# Mutating a nanobody against a Micromonospora CBM6 protein

The target is a CBM6 domain-containing protein from Micromonospora.

Target sequence: MVTSYEAESAANGLDNIRIFTCSGCSGQQKVGNIGRGMGTLRFNGVTARTGGSATVTIAYVNGESPRVGQVSVNGGPAITLTFPGTGGWSSVGTMVVTVALRPGPNTLTMFNPYSAAPDFDKITVSVR

Starting nanobody, numbered sequentially along the chain: EVQLVESGGGLVQAGGSLRLSCVASGITLSNLFMAWYRQPPGNERDWVATIYPDFTNYADSVKGRFTVSRDNAKNTLYLQMNSLEPEDTATYYCWDKFRGIWGQGTLVTVSS

The predicted pose of the binder on its target:
Amino acid sequence: MVTSYEAESAANGLDNIRIFTCSGCSGQQKVGNIGRGMGTLRFNGVTARTGGSATVTIAYVNGESPRVGQVSVNGGPAITLTFPGTGGWSSVGTMVVTVALRPGPNTLTMFNPYSAAPDFDKITVSVR
Amino acid sequence: EVQLVESGGGLVQAGGSLRLSCVASGITLSNLFMAWYRQPPGNERDWVATIYPDFTNYADSVKGRFTVSRDNAKNTLYLQMNSLEPEDTATYYCWDKFRGIWGQGTLVTVSS
Repeated sequence: MVTSYEAESAANGLDNIRIFTCSGCSGQQKVGNIGRGMGTLRFNGVTARTGGSATVTIAYVNGESPRVGQVSVNGGPAITLTFPGTGGWSSVGTMVVTVALRPGPNTLTMFNPYSAAPDFDKITVSVR
Repeated sequence: EVQLVESGGGLVQAGGSLRLSCVASGITLSNLFMAWYRQPPGNERDWVATIYPDFTNYADSVKGRFTVSRDNAKNTLYLQMNSLEPEDTATYYCWDKFRGIWGQGTLVTVSS
């Protein structure tokens, strides 16, 4: 099963973030201002019927040099990812990460306690 | 089930101090991304402080007066509030940023 979750969805935990127009993004919007221990983006309701290994494709935007983002699944240990520049603040790149999901709803939190994370467009989750 | 319970609020004179506690159940706080918020009477919730294992950050209005910390053995988050001012009067909430869980709040009243 493959399911997409928009970053700017009202179902998500949008904590001290900003929504920006992004012509290259799904829905022409993205979520930014993530990082420095303030802005965080929590995808809610990421559903896996049986749980187990899932492939998450992160659609992100980073108009400058590489940025670090952290991903926590269900409040678990942070997964550190380096997001290369995408060539512009409306240019979407992708980053793939493998995570373990529980049966039923899961959360994925995008954050960076220390510096700026990239902007996020959506995630696409592939589970068995 | 996961619950956060704040305590330690009360009435205090301006210039005084209080320590608030947030006790977690159903989760272990040691690696959690936590925050304190406050809601002044008739106003929206305002961010106060954030704590992650190796990082803390504070709103400008409380910097130097408030300190957030955690005691992993007691599974408790603390907010030490010094040099309290009447504008610090609010209901104080702890917030689990990873799970989106609020406590019920504890009222702090600072009299002039």

All structures and outcomes described here are computed predictions, not laboratory measurements.

## 1. What happens when Phe55Leu is paired with Arg99Tyr?

In the starting design, the first parent, CDR2 residue Phe55 rests against the target's Pro113 and Tyr114, while Arg99 in CDR3 grazes target Arg42 and Asn74. Predicted affinity decreases sharply, so the parent stays. The variant has no reliable placement on the target, and neither mutation can be blamed alone.

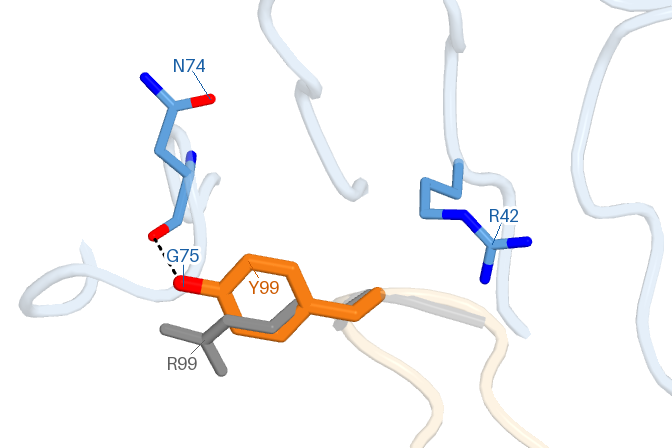
Arg99Tyr, with the old side chain in gray, the new in orange, and target Arg42, Asn74 and Gly75 in blue. Throughout, dashed lines are the polar contacts of just the one model drawn; some don't hold up in repeat predictions, and the text doesn't count them.

## 2. How do Phe33Tyr and Lys97Gln fare together?

Phe33 in CDR1 lies against target Gly37, Thr40 and Phe111. Lys97 in CDR3 forms a salt bridge with target Asp15, hydrogen-bonds to the Met38 backbone, touches Thr40 and bonds to Arg42 through its own backbone. The pair is predicted to be highly damaging and is dropped. No dependable pose emerges. Neutral glutamine cannot keep the salt bridge, a plausible cause, though the added hydroxyl at 33 may also matter.

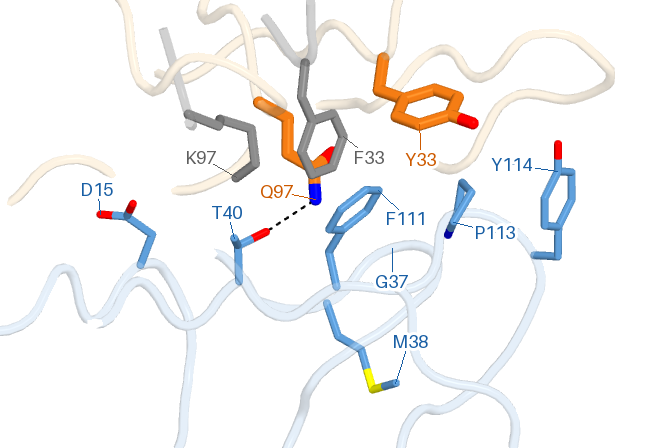
Lys97Gln and Phe33Tyr among target residues including Asp15, Gly37, Met38, Thr40 and Phe111.

## 3. What does Phe33Arg do?

A flexible, charged side chain replaces the ring covering target Gly37, Thr40 and Phe111. This is predicted to destabilize the complex severely, and Phe33 is kept. The variant's placement is uncertain, but arginine probably makes a poor substitute for a flat, nonpolar face.

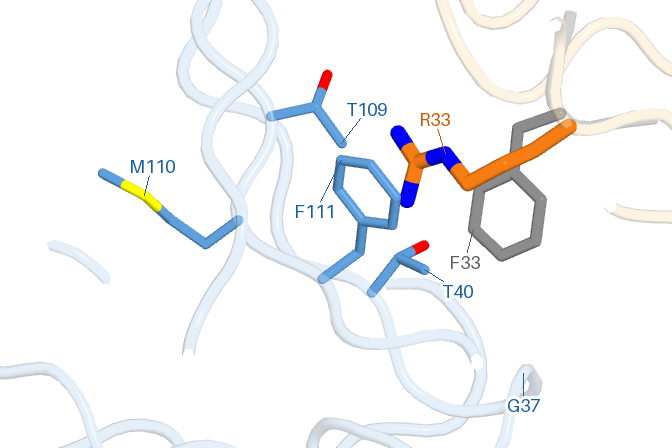
Phe33Arg laid onto the parent's pose, near target Gly37, Thr40 and Phe111.

## 4. What is the effect of Tyr52Val?

Tyr52 in CDR2 leans on the rings of target Phe111 and Pro113. Valine is predicted to be very harmful and is not retained. No trustworthy contacts can be assigned; the short, branched side chain likely cannot span the same surface.

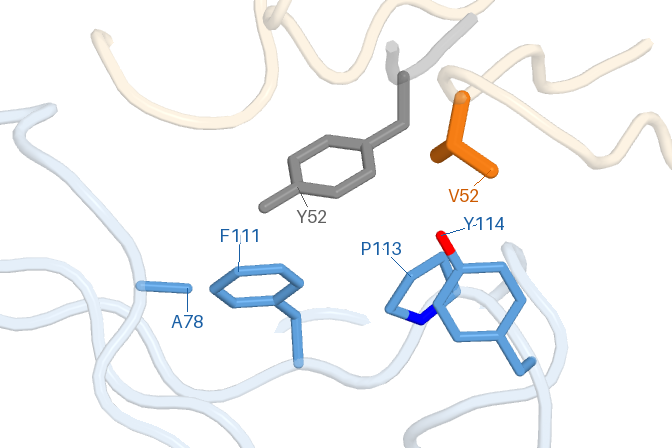
Tyr52Val beside target Ala78, Phe111, Pro113 and Tyr114.

## 5. How does Tyr52Leu compare with the parent?

Leucine, longer than valine, now replaces the tyrosine that meets target Phe111 and Pro113. Predicted affinity decreases steeply, leaving the parent in place. The pose is again unresolved. Hydrophobicity alone seems insufficient here, which suggests that the size or flatness of the ring matters.

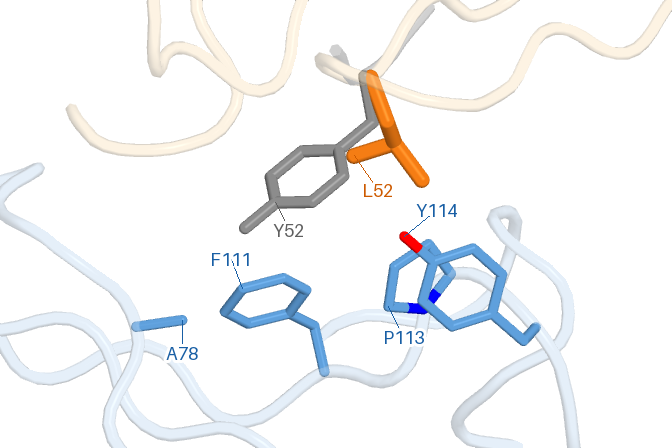
Tyr52Leu laid onto the parent's pose, with target Ala78, Phe111, Pro113 and Tyr114.

## 6. What follows from Asn31Thr with Phe55Val?

Asn31 in CDR1 has no lasting contact, while Phe55 lies against target Pro113 and Tyr114. Predicted affinity increases, and this variant becomes the parent. Thr31 stays off the target and Val55 keeps the same partners. The binder's Asn57 now meets target Arg36 and hydrogen-bonds to the Pro113 backbone. A smaller residue at 55 may let CDR2 settle closer, although the trial does not separate the mutations.

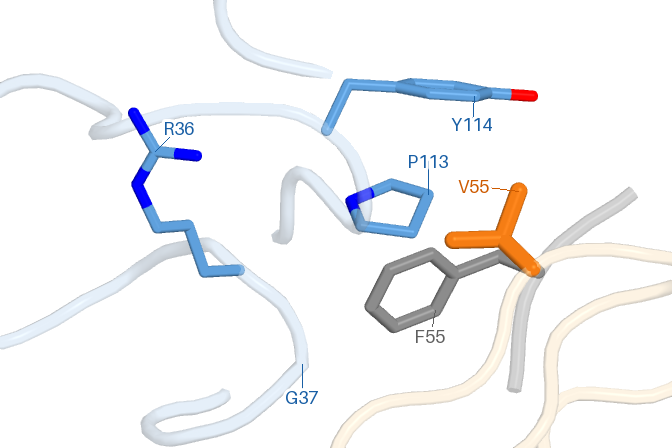
Phe55Val near target Arg36, Gly37, Pro113 and Tyr114.

## 7. How does the complex respond to Phe98Ser?

Phe98 in CDR3 covers the target's strand residues Ser72, Thr109 and Phe111, along with loop residue Gly75. Serine is predicted to be severely damaging, so Phe98 remains. The variant cannot be placed with confidence. A small polar side chain presumably leaves bare much of the surface that the ring buries.

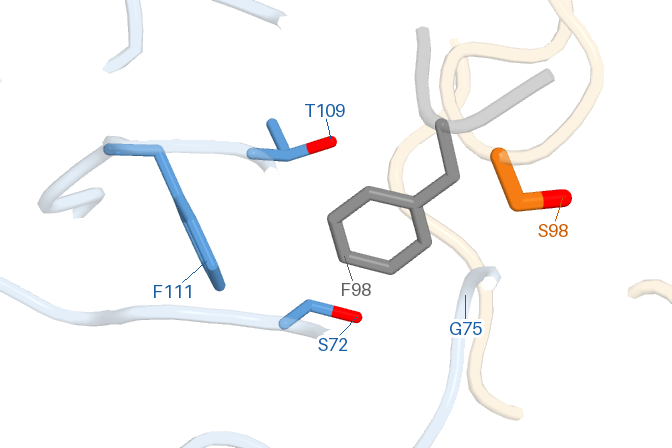
Phe98Ser laid onto the parent's pose, facing target Ser72, Gly75, Thr109 and Phe111.

## 8. What comes of Pro53Lys?

Pro53 follows Tyr52 in CDR2 and makes no persistent contact with the target. The mutation is predicted to be advantageous and joins the parent. Lys53 makes no persistent contact either, so the contacts do not explain the gain. One possibility is that removing proline's backbone constraint helps the loop position its other residues.

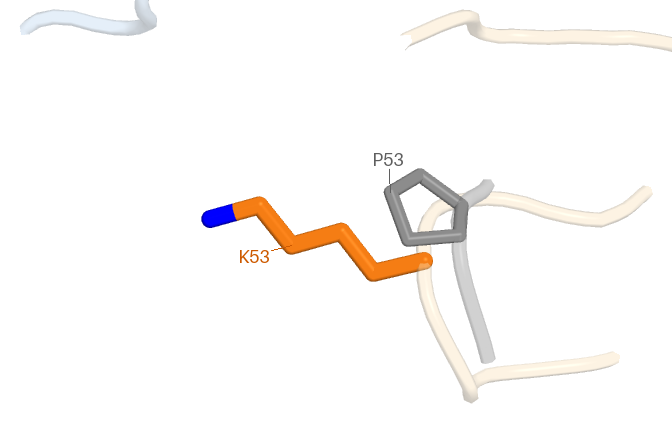
Pro53Lys, with no target residue close enough to be drawn.

## 9. What do Phe33Ile and Tyr52Arg do in combination?

Both original rings touch target Phe111, with Phe33 also reaching target Gly37 and Thr40, and Tyr52 reaching target Pro113. The combination is predicted to destabilize the complex greatly and is discarded. It yields no reliable pose. Either mutation could be responsible, since every single substitution tried so far at these positions is also costly.

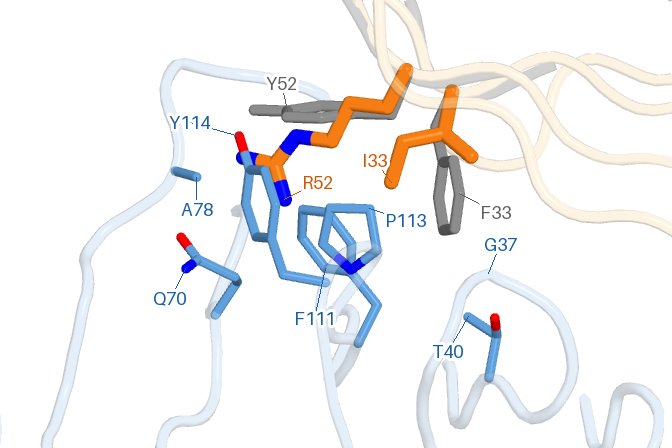
Phe33Ile and Tyr52Arg laid onto the parent's pose, near target Gly37, Thr40, Phe111 and Pro113.

## 10. How does Tyr52Asp fare?

A short acidic residue takes the place of the ring beside target Phe111 and Pro113. A large decrease in predicted affinity follows, and Tyr52 stays. The new contacts are uncertain. Burying a charge may add a penalty, but the loss of tyrosine's broad side chain is the simpler explanation, because it also covers valine and leucine.

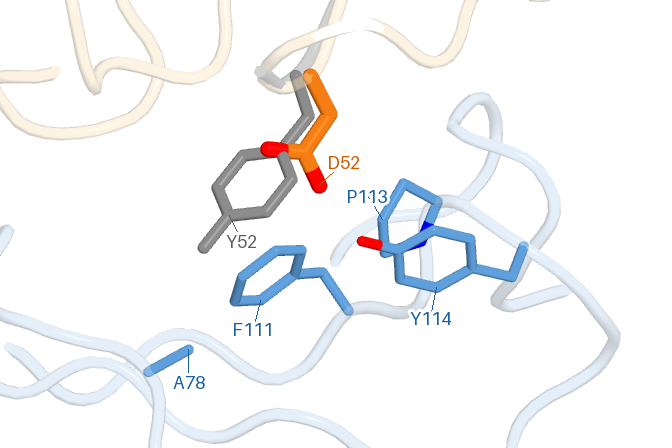
Tyr52Asp laid onto the parent's pose, beside target Ala78, Phe111, Pro113 and Tyr114.

## 11. What happens with Phe33Val?

The residue lying on target Gly37, Thr40 and Phe111 becomes smaller but stays nonpolar. The change is predicted to be very harmful and is rejected. Val33 reaches only Phe111. Target Gly37 gains a contact with the binder's Asn57 and a backbone hydrogen bond from its Lys97, but these apparently cannot make up for the ring's wider coverage.

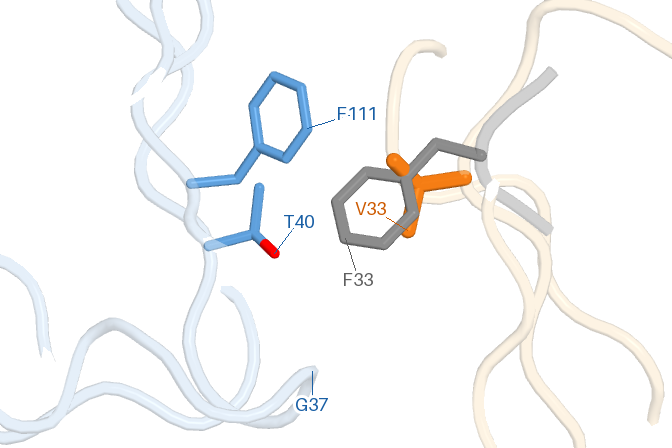
Phe33Val with target Gly37, Thr40 and Phe111.

## 12. What results from Asn57Arg plus Phe98Tyr?

Asn57 in CDR2 hydrogen-bonds to the backbones of target Arg36 and Pro113 and nestles against Arg36. Phe98 covers target Ser72, Gly75, Thr109 and Phe111. Predicted affinity decreases greatly, and the parent stands. The nanobody adopts a different pose in which neither new residue steadily touches the target. Charge repulsion from target Arg36 could contribute, as could a poorly accommodated hydroxyl at 98.

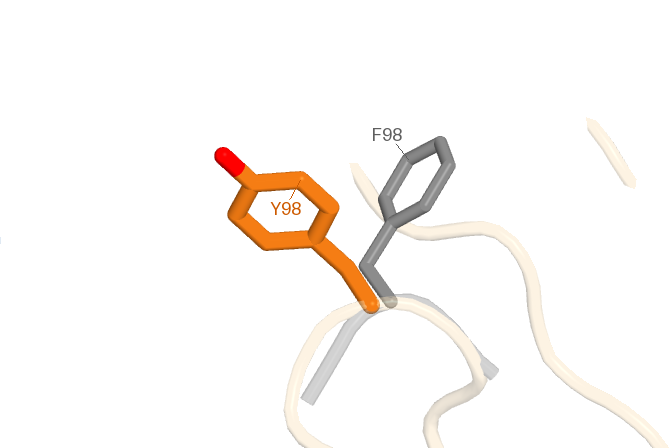
Phe98Tyr, with the parent laid onto the new pose and no target residue near enough to be drawn.

## 13. How do Val55Thr and Phe98Tyr affect the complex?

Each introduces a hydroxyl: one where Val55 meets target Pro113 and Tyr114, the other where Phe98 meets target Ser72, Gly75, Thr109 and Phe111. Together they are predicted to be strongly destabilizing, and neither is kept. Both new residues retain those partners, but the binder's Phe33 loses touch with target Gly37. The cost may lie in burying a hydroxyl without a hydrogen-bond partner, at either position or both.

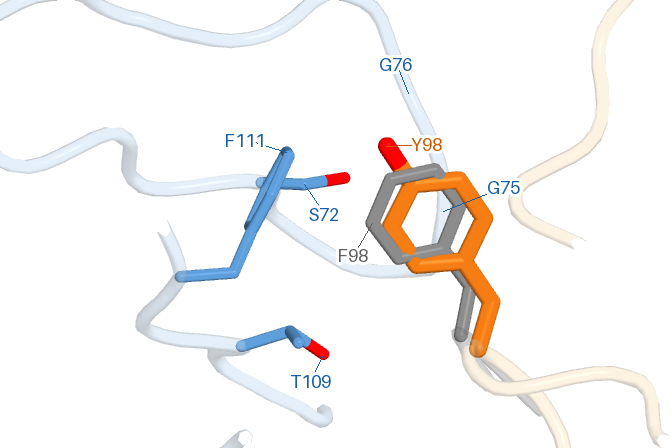
Phe98Tyr against target Ser72, Gly75, Gly76, Thr109 and Phe111.

## 14. What is the effect of Thr31Asn with Leu32Ser?

Neither Thr31 nor Leu32 in CDR1 holds a steady contact, and the first mutation restores the starting residue. The pair is predicted to be helpful, making this the new parent. Asn31 brushes target Gly75, Ser32 stays off the target, and the binder's Asn57 gains contact with target Gly37. A subtle adjustment of the loop leading into Phe33 is conceivable, but the contacts give no clear explanation.

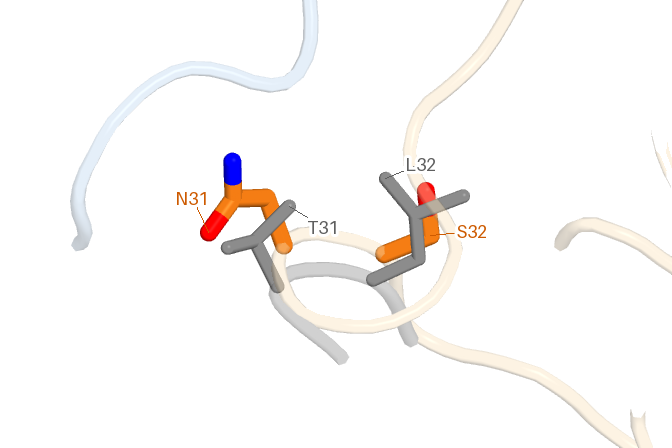
Thr31Asn and Leu32Ser, with no target residue within drawing range.

## 15. What do Val55Leu and Gly100Tyr bring?

Val55 sits against target Pro113 and Tyr114, and Gly100 in CDR3 only skims target Arg42. These mutations are predicted to be highly damaging, so the parent is unchanged. Leu55 keeps the same partners, while Tyr100 lies across target Gly13, Asp15 and Arg42 and hydrogen-bonds to the Gly13 backbone. The backbone bond to Arg42 shifts from the binder's Lys97 to its Phe98. Replacing glycine may distort CDR3 despite the added contacts, though Leu55, also present in trial 1, could be at fault.

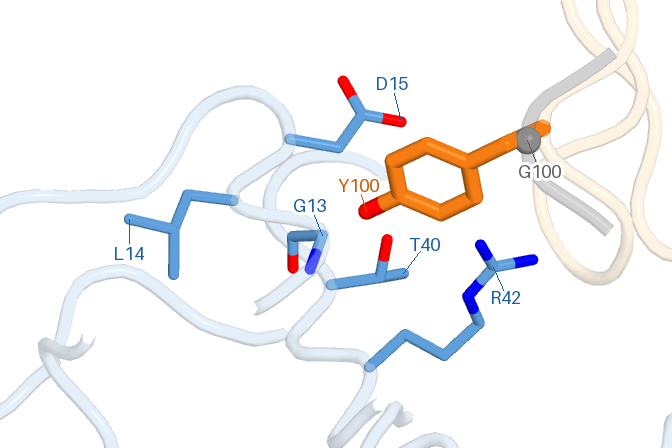
Gly100Tyr near target Gly13, Leu14, Asp15, Thr40 and Arg42.

## 16. How does Phe33Asp work alongside Phe98Tyr?

Phe33 contacts target Gly37 and Thr40, Phe98 contacts target Ser72, Gly75 and Thr109, and both meet target Phe111. Predicted affinity decreases drastically, and both phenylalanines stay. The pose changes, leaving neither replacement in lasting contact. Losing the ring at 33 could suffice, judging from trials 3 and 11, so the effect of Tyr98 itself remains unknown.

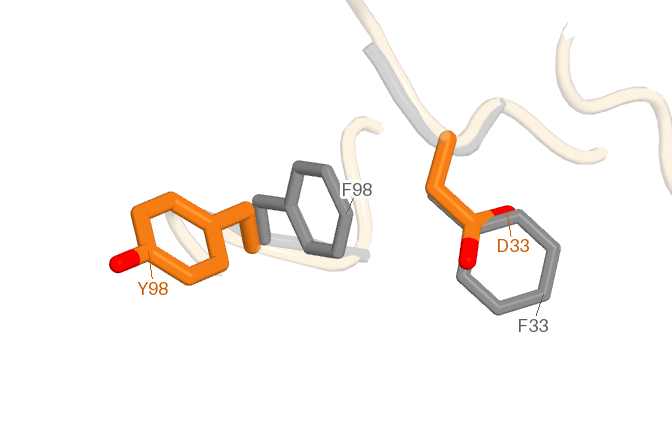
Phe98Tyr and Phe33Asp, with the parent laid onto the new pose and no target residue close enough to show.

## 17. What happens when Phe98Arg accompanies Arg99Gln?

Phe98 spreads over target Ser72, Gly75, Thr109 and Phe111, whereas Arg99 makes only glancing contact with target Arg42, Asn74 and Gly75. The variant is predicted to destabilize the complex severely and is set aside. No convincing pose is found. Loss of the ring is the likelier cause, given Phe98Ser, although Gln99 is not tested alone.

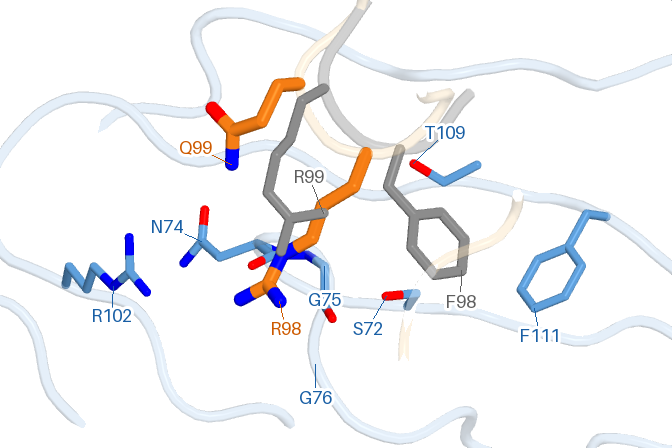
Phe98Arg and Arg99Gln laid onto the parent's pose, near target Ser72, Asn74, Gly75, Thr109 and Phe111.

## 18. How do Asn31Tyr and Gly100Val compare with the parent?

Asn31 lightly touches target Gly75, and Gly100 just reaches target Arg42. The pair is predicted to be very harmful, and the parent is retained. Tyr31 has no steady partner, Val100 grazes target Arg42 and Asn44, and the binder's Trp95 loses its hydrogen bond to target Asp15. As in trial 15, a side chain at 100 may disturb CDR3, but the accompanying mutation prevents a firm conclusion.

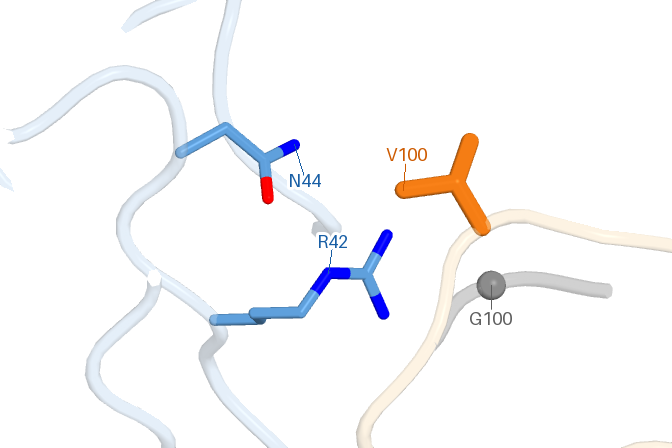
Gly100Val beside target Arg42 and Asn44.

## Which design is best overall?

The design from trial 14 comes out on top, with predicted affinity far above that of the start. It carries Leu32Ser, Pro53Lys and Phe55Val.

Final sequence: EVQLVESGGGLVQAGGSLRLSCVASGITLSNSFMAWYRQPPGNERDWVATIYKDVTNYADSVKGRFTVSRDNAKNTLYLQMNSLEPEDTATYYCWDKFRGIWGQGTLVTVSS

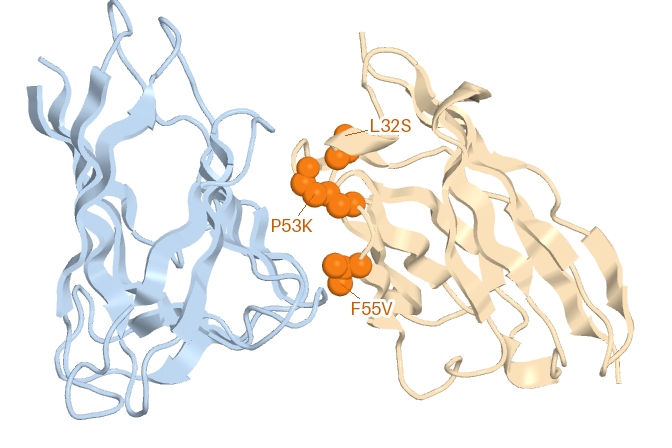
The final complex, with the target in pale blue, the binder in pale orange, and side chains that differ from the start as orange spheres.

## What does this target want from a binder?

The predictions favor aromatic rings around the target's Phe111, supplied by the binder's Phe33, Tyr52 and Phe98. They also favor keeping the polar network at target Asp15, which forms a salt bridge with the binder's Lys97 and hydrogen bonds with its Tyr37 and Trp95. The binder's Trp47, Thr50 and Asn57 hold the target loop from Arg36 to Met38. Support for these latter groups comes mainly from modelled contacts, since none of their members is mutated alone.

The predicted gains lie beside the aromatic core: a compact, nonpolar valine at 55 against target Pro113 and Tyr114, lysine at 53 and serine at 32. Only the lysine's benefit is isolated.

Above all, the predictions favor avoiding aliphatic or charged replacements at 33 and 52, and keeping the ring at 98. More tentatively, because the evidence comes from paired mutations, they argue against tyrosine at 98, leucine or threonine at 55, and bulky side chains in place of Gly100, even when these add contacts.